Student: The target is a RelE family toxin from a Bacteroidota toxin-antitoxin system, and the surface the binder covers is mostly helical, with a little strand at one edge. The binder is a 63-residue minibinder.

Target sequence: MKVKWAHKAKIDYVDTLSYWKDRNGSTLYPQKIDTAVLKLEKEIAANPYFLAKYNNNLNLYRRSLMRGKYYLYYHIDEYNGVITIARFRSARQIPL

Starting binder: MDEVERLLVTMLKRFIEDGYYDPSEASPRFYSLARDYARKQGMSDEEFAAFLEELVEIAREEQ

A model of the two together, with the target as the first chain:
Amino acid sequence: MKVKWAHKAKIDYVDTLSYWKDRNGSTLYPQKIDTAVLKLEKEIAANPYFLAKYNNNLNLYRRSLMRGKYYLYYHIDEYNGVITIARFRSARQIPL
Amino acid sequence: MDEVERLLVTMLKRFIEDGYYDPSEASPRFYSLARDYARKQGMSDEEFAAFLEELVEIAREEQ
């Protein structure tokens, strides 16, 4: 299926990578996050329900990456063949 | 490519949709990081504008 990112999720992602670049003074951890996100994005595109948890209040699927440090939240539109990444969040943030 | 430039390209790829990039939708944190990098490289404002356009083109090509 095709994967798209909602505007809020794009901001979540860039803010997270920028935060760690500024905090660490290095691109190493941001690059590690990016590698993990790209891998998970491909997995979701190929098998959108696999290992996903569904949040009934948000009507979103959720998968974790980096040993549970981050979550991708997404919507599946099977009719149009589109997956939309709605949020990218640290597991230490207050739950949605 | 420099590691910071690679990170900037990575971020830009999230804002390109169907080959289209709208700079008004970009994150303020992205611009702050890019401007800090450009300042450390000694870029003028004109060089910074050209630098950003080049990064966008790289990001588009890697889609």

How do the two meet?

Tutor: Every structure and effect on binding here comes from computer prediction, not laboratory measurement. The binder's first helix lays Leu7, Met11, Arg14 and Phe15 along the target, whose Tyr13, Val14 and Leu17 sit among charged neighbours. A loop and the second helix add further contacts. Each variant is built on the best design so far, the template.

Student: How does lysine in place of the binder's Glu3 change binding?

Tutor: It leaves predicted binding about as is. Glu3, early in the first helix, rests against the target's Thr27, which lysine only grazes. Reversing the charge seems to matter little here, and the template keeps Glu3.

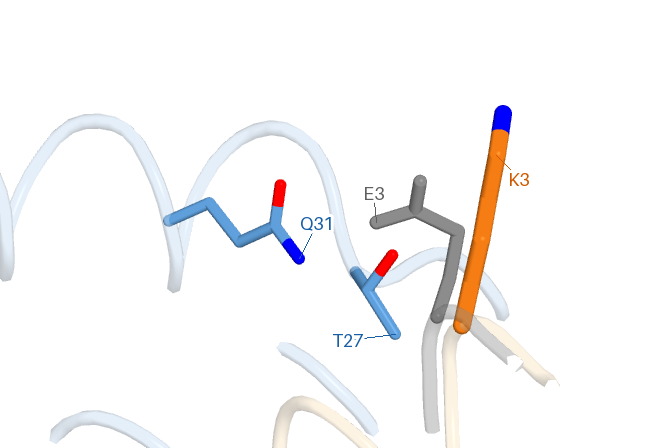
Lysine in place of Glu3 near the target's Thr27 and Gln31, with the old side chain gray, the new one orange and target residues blue. Dashes in these pictures mark polar contacts in a single prediction; the text goes by what most predictions agree on, which may be fewer bonds.

Student: Is binding lower or higher with isoleucine in place of Arg14 and glutamate in place of Arg29?

Tutor: Lower, by prediction. Arg14 lies against the target's Trp5, Lys10 and Tyr13 and forms salt bridges with Asp34 and Glu41. Arg29, in the binder's second helix, pairs with the target's Asp15. The variant cannot be placed reliably. Removing two positive charges that face acidic residues plausibly hurts, but neither substitution can be blamed alone, and both are dropped.

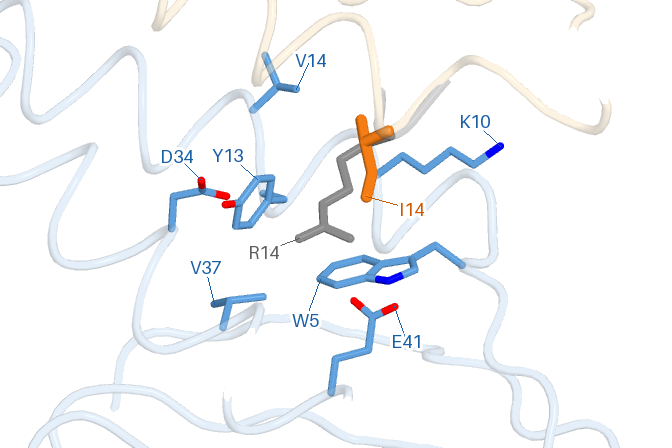
Isoleucine in place of Arg14, with target residues including Trp5, Tyr13, Asp34 and Glu41.

Student: Would a variant with lysine in place of Ser32 bind less well than the template?

Tutor: No, it is predicted to bind better. Ser32, in the second helix, has no lasting contact with the target, whereas the longer, positive lysine reaches the target's Asp22. That salt bridge probably explains the gain, even though the binder's Met11 loses touch with the target's Ser18. This variant becomes the template.

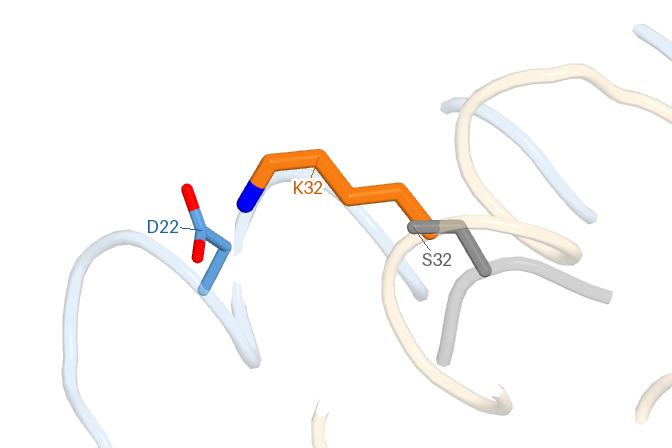
Lysine in place of Ser32, beside the target's Asp22.

Student: What does leucine in place of Glu25 do to binding?

Tutor: It erodes predicted binding. Glu25, in the loop, only brushes the target's His7 and Ile11. Leucine settles against His7, but the binder's Arg14 loses its salt bridge to the target's Asp34. A greasy side chain may be poorly suited to this lightly engaged position, though the contacts do not settle the cause. Glu25 stays.

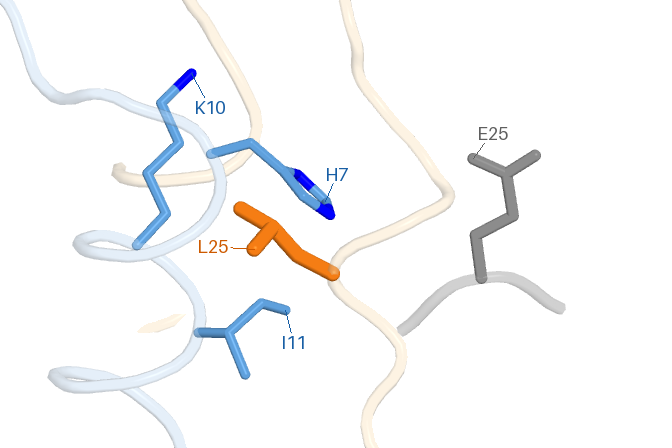
Leucine in place of Glu25 near the target's His7, Lys10 and Ile11, with the old binder laid onto the new pose.

Student: Does binding fall or rise with histidine in place of Glu25 and lysine in place of Phe30?

Tutor: It is predicted to fall steeply. In the template, Phe30 of the second helix covers the target's Val14, while Glu25 makes only glancing contact. The variant has no dependable bound arrangement. Putting a charge against a nonpolar valine could be costly, but the two substitutions are not separated here. Neither is kept.

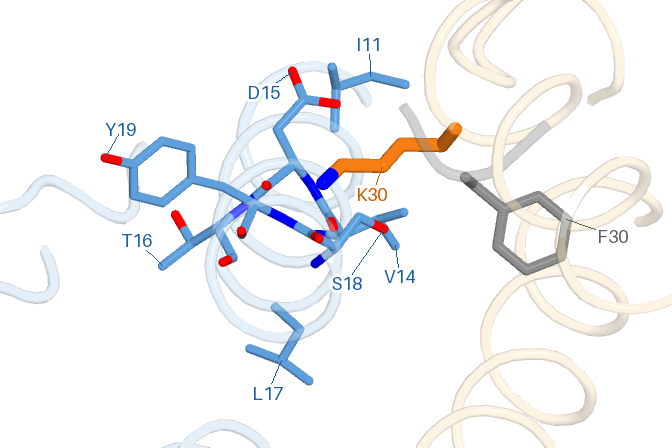
Lysine in place of Phe30, laid onto the earlier design's pose, near target residues including Val14, Asp15 and Ser18.

Student: Would threonine in place of Glu3, together with valine in place of Arg14, weaken binding?

Tutor: Yes, the modelled binding is far weaker. The template's Glu3 hydrogen bonds to the target's Thr27, and its Arg14 bridges to Asp34 and Glu41. Short, uncharged valine could make neither salt bridge, which is a likely cost. However, the variant's position is uncertain, and threonine may contribute too. The template stands.

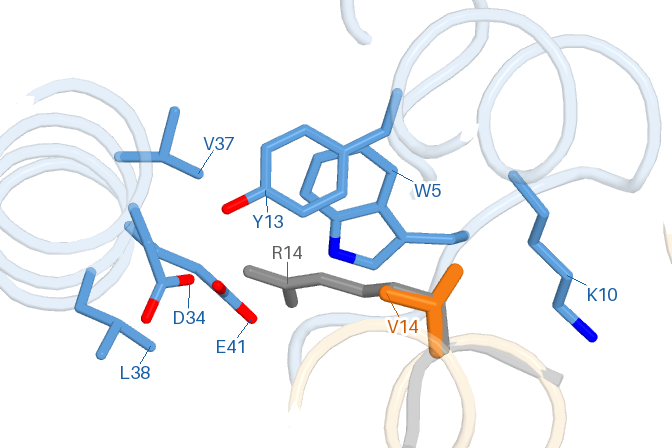
Valine in place of Arg14, with target residues including Trp5, Tyr13, Asp34 and Glu41.

Student: Briefly, how does tryptophan in place of Phe15 affect binding?

Tutor: It reduces computed binding. Phe15, in the first helix, touches the target's Lys10, Ile11 and Val14. Tryptophan keeps these and adds His7, but the binder's neighbouring Arg14 no longer rests on Lys10. The larger ring may crowd this part of the interface, so touching more of the target need not help. Tryptophan is not carried forward.

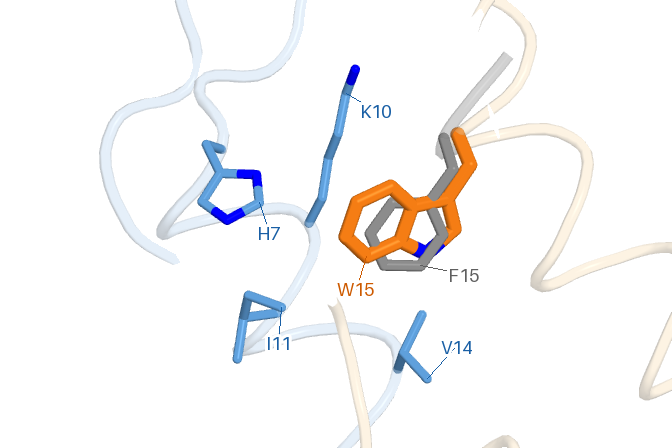
Tryptophan in place of Phe15, beside the target's His7, Lys10, Ile11 and Val14.

Student: Is binding lower or higher with leucine in place of Phe15?

Tutor: Higher, in the prediction. Leucine keeps only the contact with the target's Val14, giving up Lys10 and Ile11, and the binder's Arg14 loses its bridge to Asp34. Those losses do not explain a gain. Taken with tryptophan, the result suggests that a compact hydrophobic side chain fits better than a bulky ring. Leu15 joins Lys32 in the template.

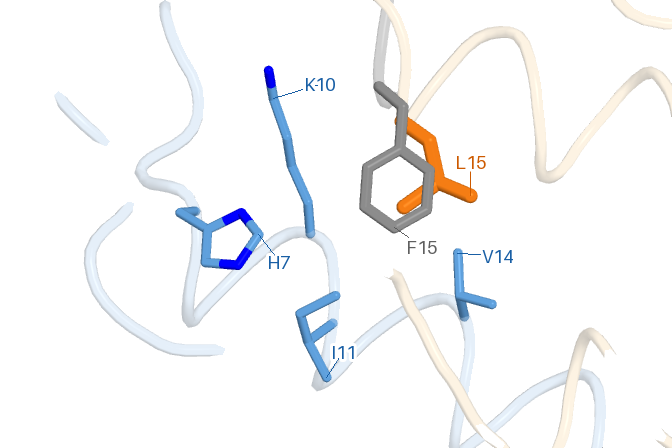
Leucine in place of Phe15, beside the target's His7, Lys10, Ile11 and Val14.

Student: Would the variant with isoleucine in place of Thr10 bind less well?

Tutor: No, it is expected to bind about as well. Both side chains lean from the first helix onto the target's Asp34, so threonine's hydroxyl appears dispensable. The binder's Glu3 also picks up contact with the target's Thr27, without evident benefit. Thr10 remains.

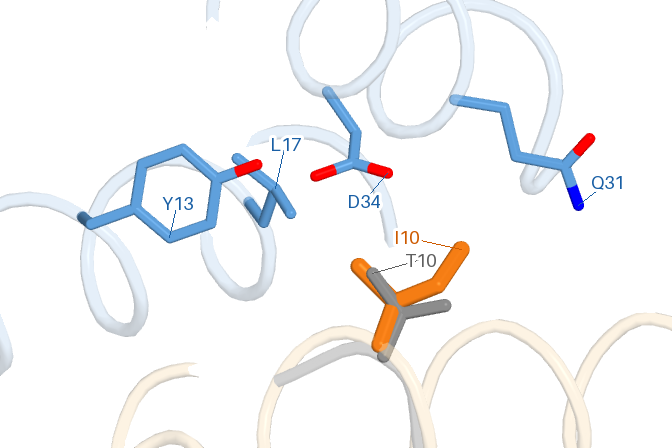
Isoleucine in place of Thr10, near the target's Tyr13, Leu17, Gln31 and Asp34.

Student: How does binding respond to tyrosine in place of Arg29?

Tutor: Predicted binding drops sharply. In this template, Arg29 lies against the target's Asp15 and Tyr19, and tyrosine retains only Asp15. A rigid ring may be hard to accommodate where the second helix approaches the target, although the small change in contacts hardly accounts for so large a drop. The template is unchanged.

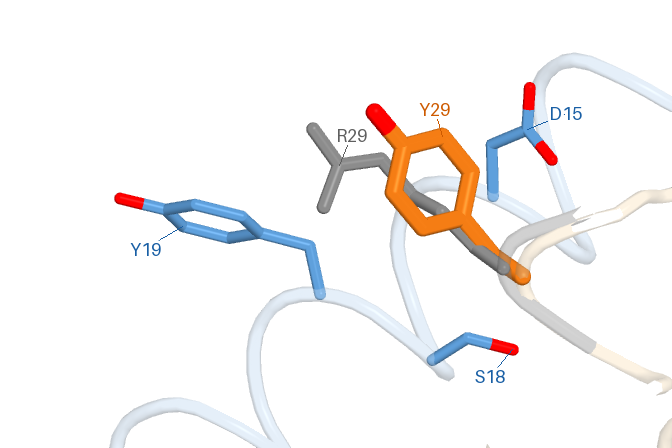
Tyrosine in place of Arg29, near the target's Asp15, Ser18 and Tyr19.

Student: And with valine in place of Arg29, is binding lower or higher?

Tutor: Lower, as modelled. Valine meets the target's Ser18 instead of Asp15 and Tyr19. The binder's Lys32 loses its salt bridge to the target's Asp22, although an unfavorable approach between the binder's Asp36 and that same acid also disappears. Valine branches close to the backbone and may shift how the helix sits. It is set aside.

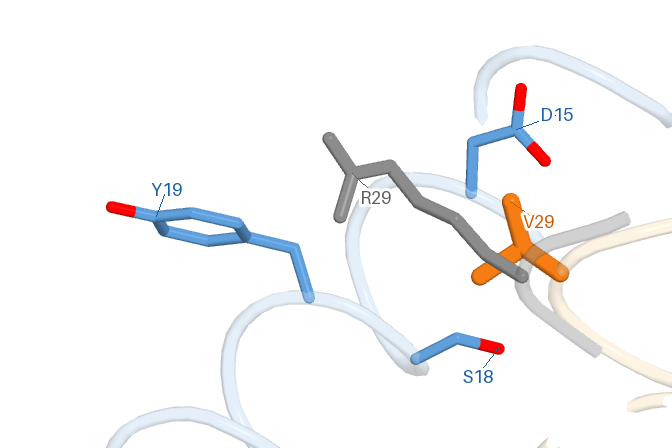
Valine in place of Arg29, near the target's Asp15, Ser18 and Tyr19.

Student: Would a variant with glycine in place of Arg29 and threonine in place of Leu33 bind less well?

Tutor: No, it is predicted to bind better. With the arginine side chain gone, the backbone of Gly29 hydrogen bonds to the target's Asp15 and Ser18. One helical turn along, Leu33's packing against the target's Ser18 and Lys21 gives way to a hydrogen bond from Thr33 to Ser18.

Elsewhere, the binder's Glu3, Leu7 and Ser27 gain contact with the target's Thr27, Leu17 and Val14 respectively, while Phe30 eases off Val14. Smaller residues may let the helix nestle against this polar patch, but the credit belongs to the pair. Both enter the template.

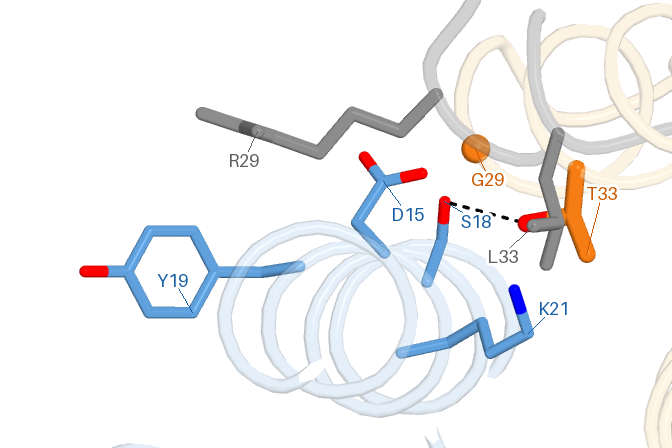
Glycine in place of Arg29 and threonine in place of Leu33, with the target's Asp15, Ser18, Tyr19 and Lys21.

Student: What is the effect of lysine in place of both Arg14 and Glu25?

Tutor: It greatly erodes predicted binding. The template's Arg14 pairs with the target's Glu41, and its Glu25 touches His7. No trustworthy placement emerges for the variant, so its contacts cannot show which substitution is responsible. Neither is adopted.

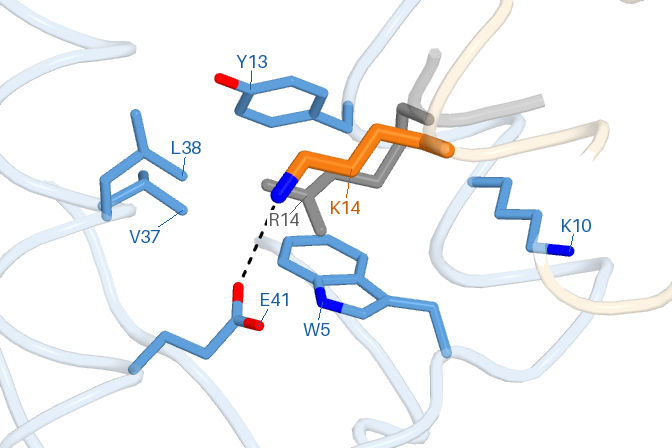
Lysine in place of Arg14, with target residues including Trp5, Lys10, Tyr13 and Glu41.

Student: Is binding lower or higher with only lysine in place of Arg14?

Tutor: Neither; the prediction is essentially the same. Like arginine, lysine stretches along the target's Trp5, Lys10 and Tyr13 and pairs with Glu41, so a long, positive side chain seems sufficient. This points to Lys25, alone or in combination, as the previous variant's problem, perhaps through repulsion from the target's Lys10. The template retains Arg14.

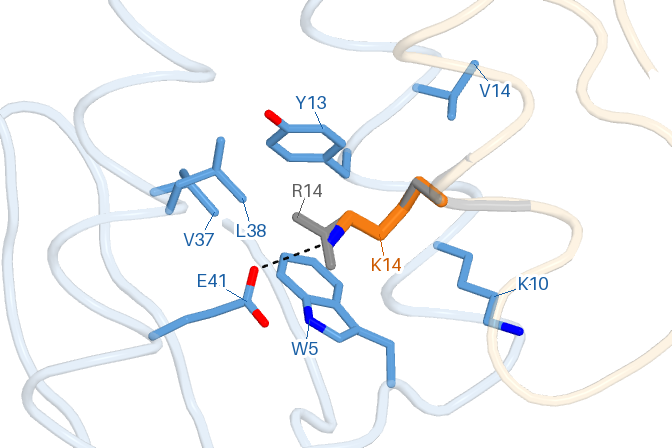
Lysine in place of Arg14, with target residues including Trp5, Tyr13, Val14 and Glu41.

Student: Would proline in place of Glu3 make the binder hold less well?

Tutor: Yes, far less well, by prediction. Glu3 touches and hydrogen bonds to the target's Thr27, and the proline variant finds no convincing position. Since lysine is tolerated here in the starting design with hardly any contact, the likelier cause is proline's constrained backbone disturbing the start of the helix. Glu3 stays.

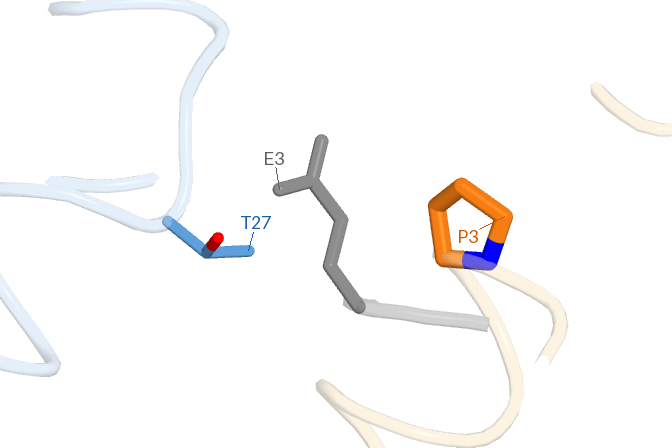
Proline in place of Glu3, laid onto the earlier design's pose, beside the target's Thr27.

Student: How does tyrosine in place of Thr33 change binding?

Tutor: It severely weakens computed binding. Thr33 hydrogen bonds to the target's Ser18, while the variant cannot be positioned with confidence. Tyrosine also has a hydroxyl, but carries it beyond a large ring that probably does not fit between the helices. Thr33 is kept.

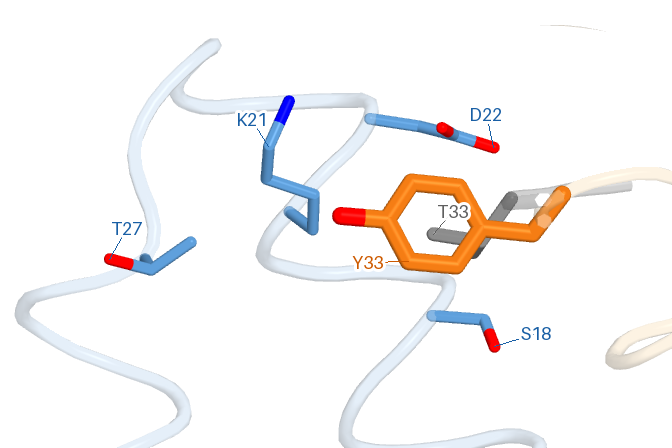
Tyrosine in place of Thr33, near the target's Ser18, Lys21, Asp22 and Thr27.

Student: Does methionine in place of Phe30 lower or raise binding?

Tutor: It lowers predicted binding. Phe30 now only skims the target's Val14, and methionine makes fuller contact, so the interface does not explain the loss. The ring might support the binder's own fold. Phe30 remains.

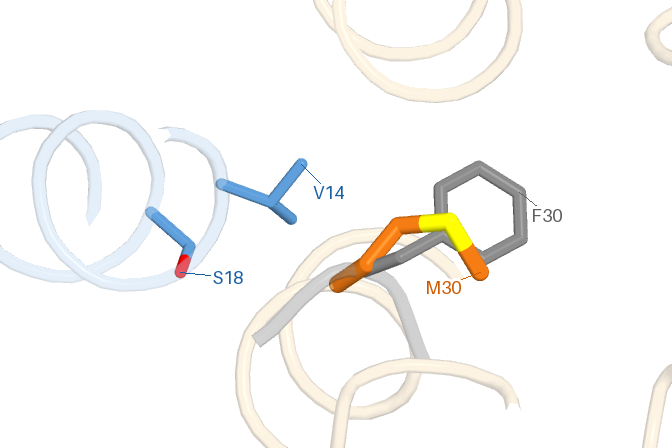
Methionine in place of Phe30, near the target's Val14 and Ser18.

Student: Which design is best overall?

Tutor: The one with leucine in place of Phe15, glycine in place of Arg29, lysine in place of Ser32 and threonine in place of Leu33. It is predicted to bind far better than the starting design, and its interface is modelled with confidence.

Final binder: MDEVERLLVTMLKRLIEDGYYDPSEASPGFYKTARDYARKQGMSDEEFAAFLEELVEIAREEQ

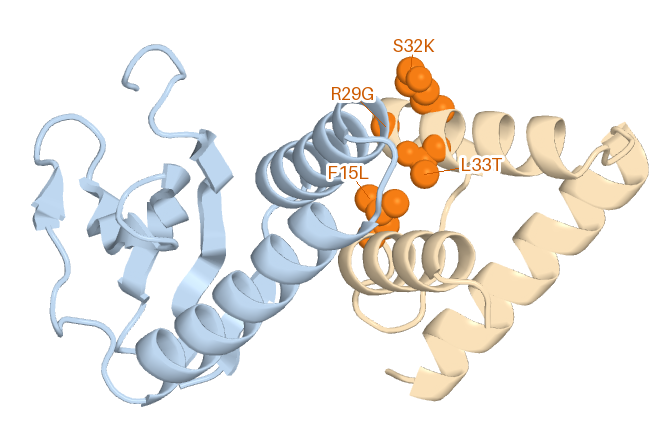
The final complex, with the target pale blue, the binder pale orange and side chains that differ from the start as orange spheres.

Student: What does this target want from a binder?

Tutor: The predictions favor a hydrophobic stripe on the first helix, with Leu7, Met11 and a compact Leu15 covering the region around the target's Val14 and Leu17. Around it, they favor complementary charges: arginine or lysine at binder position 14 for the target's Glu41, and lysine at 32 for Asp22. The binder's Glu17 also pairs with the target's Lys10, though no variant tests it. On the second helix, they favor Gly29 and Thr33 together, hydrogen bonding to the patch formed by the target's Asp15 and Ser18, with phenylalanine retained at 30.

Binder positions 3 and 10 allow some variation. The predictions argue against proline at 3, tryptophan at 15, leucine and probably lysine at 25, valine at 29, and especially tyrosine at 29 or 33, where there appears to be little room for a ring.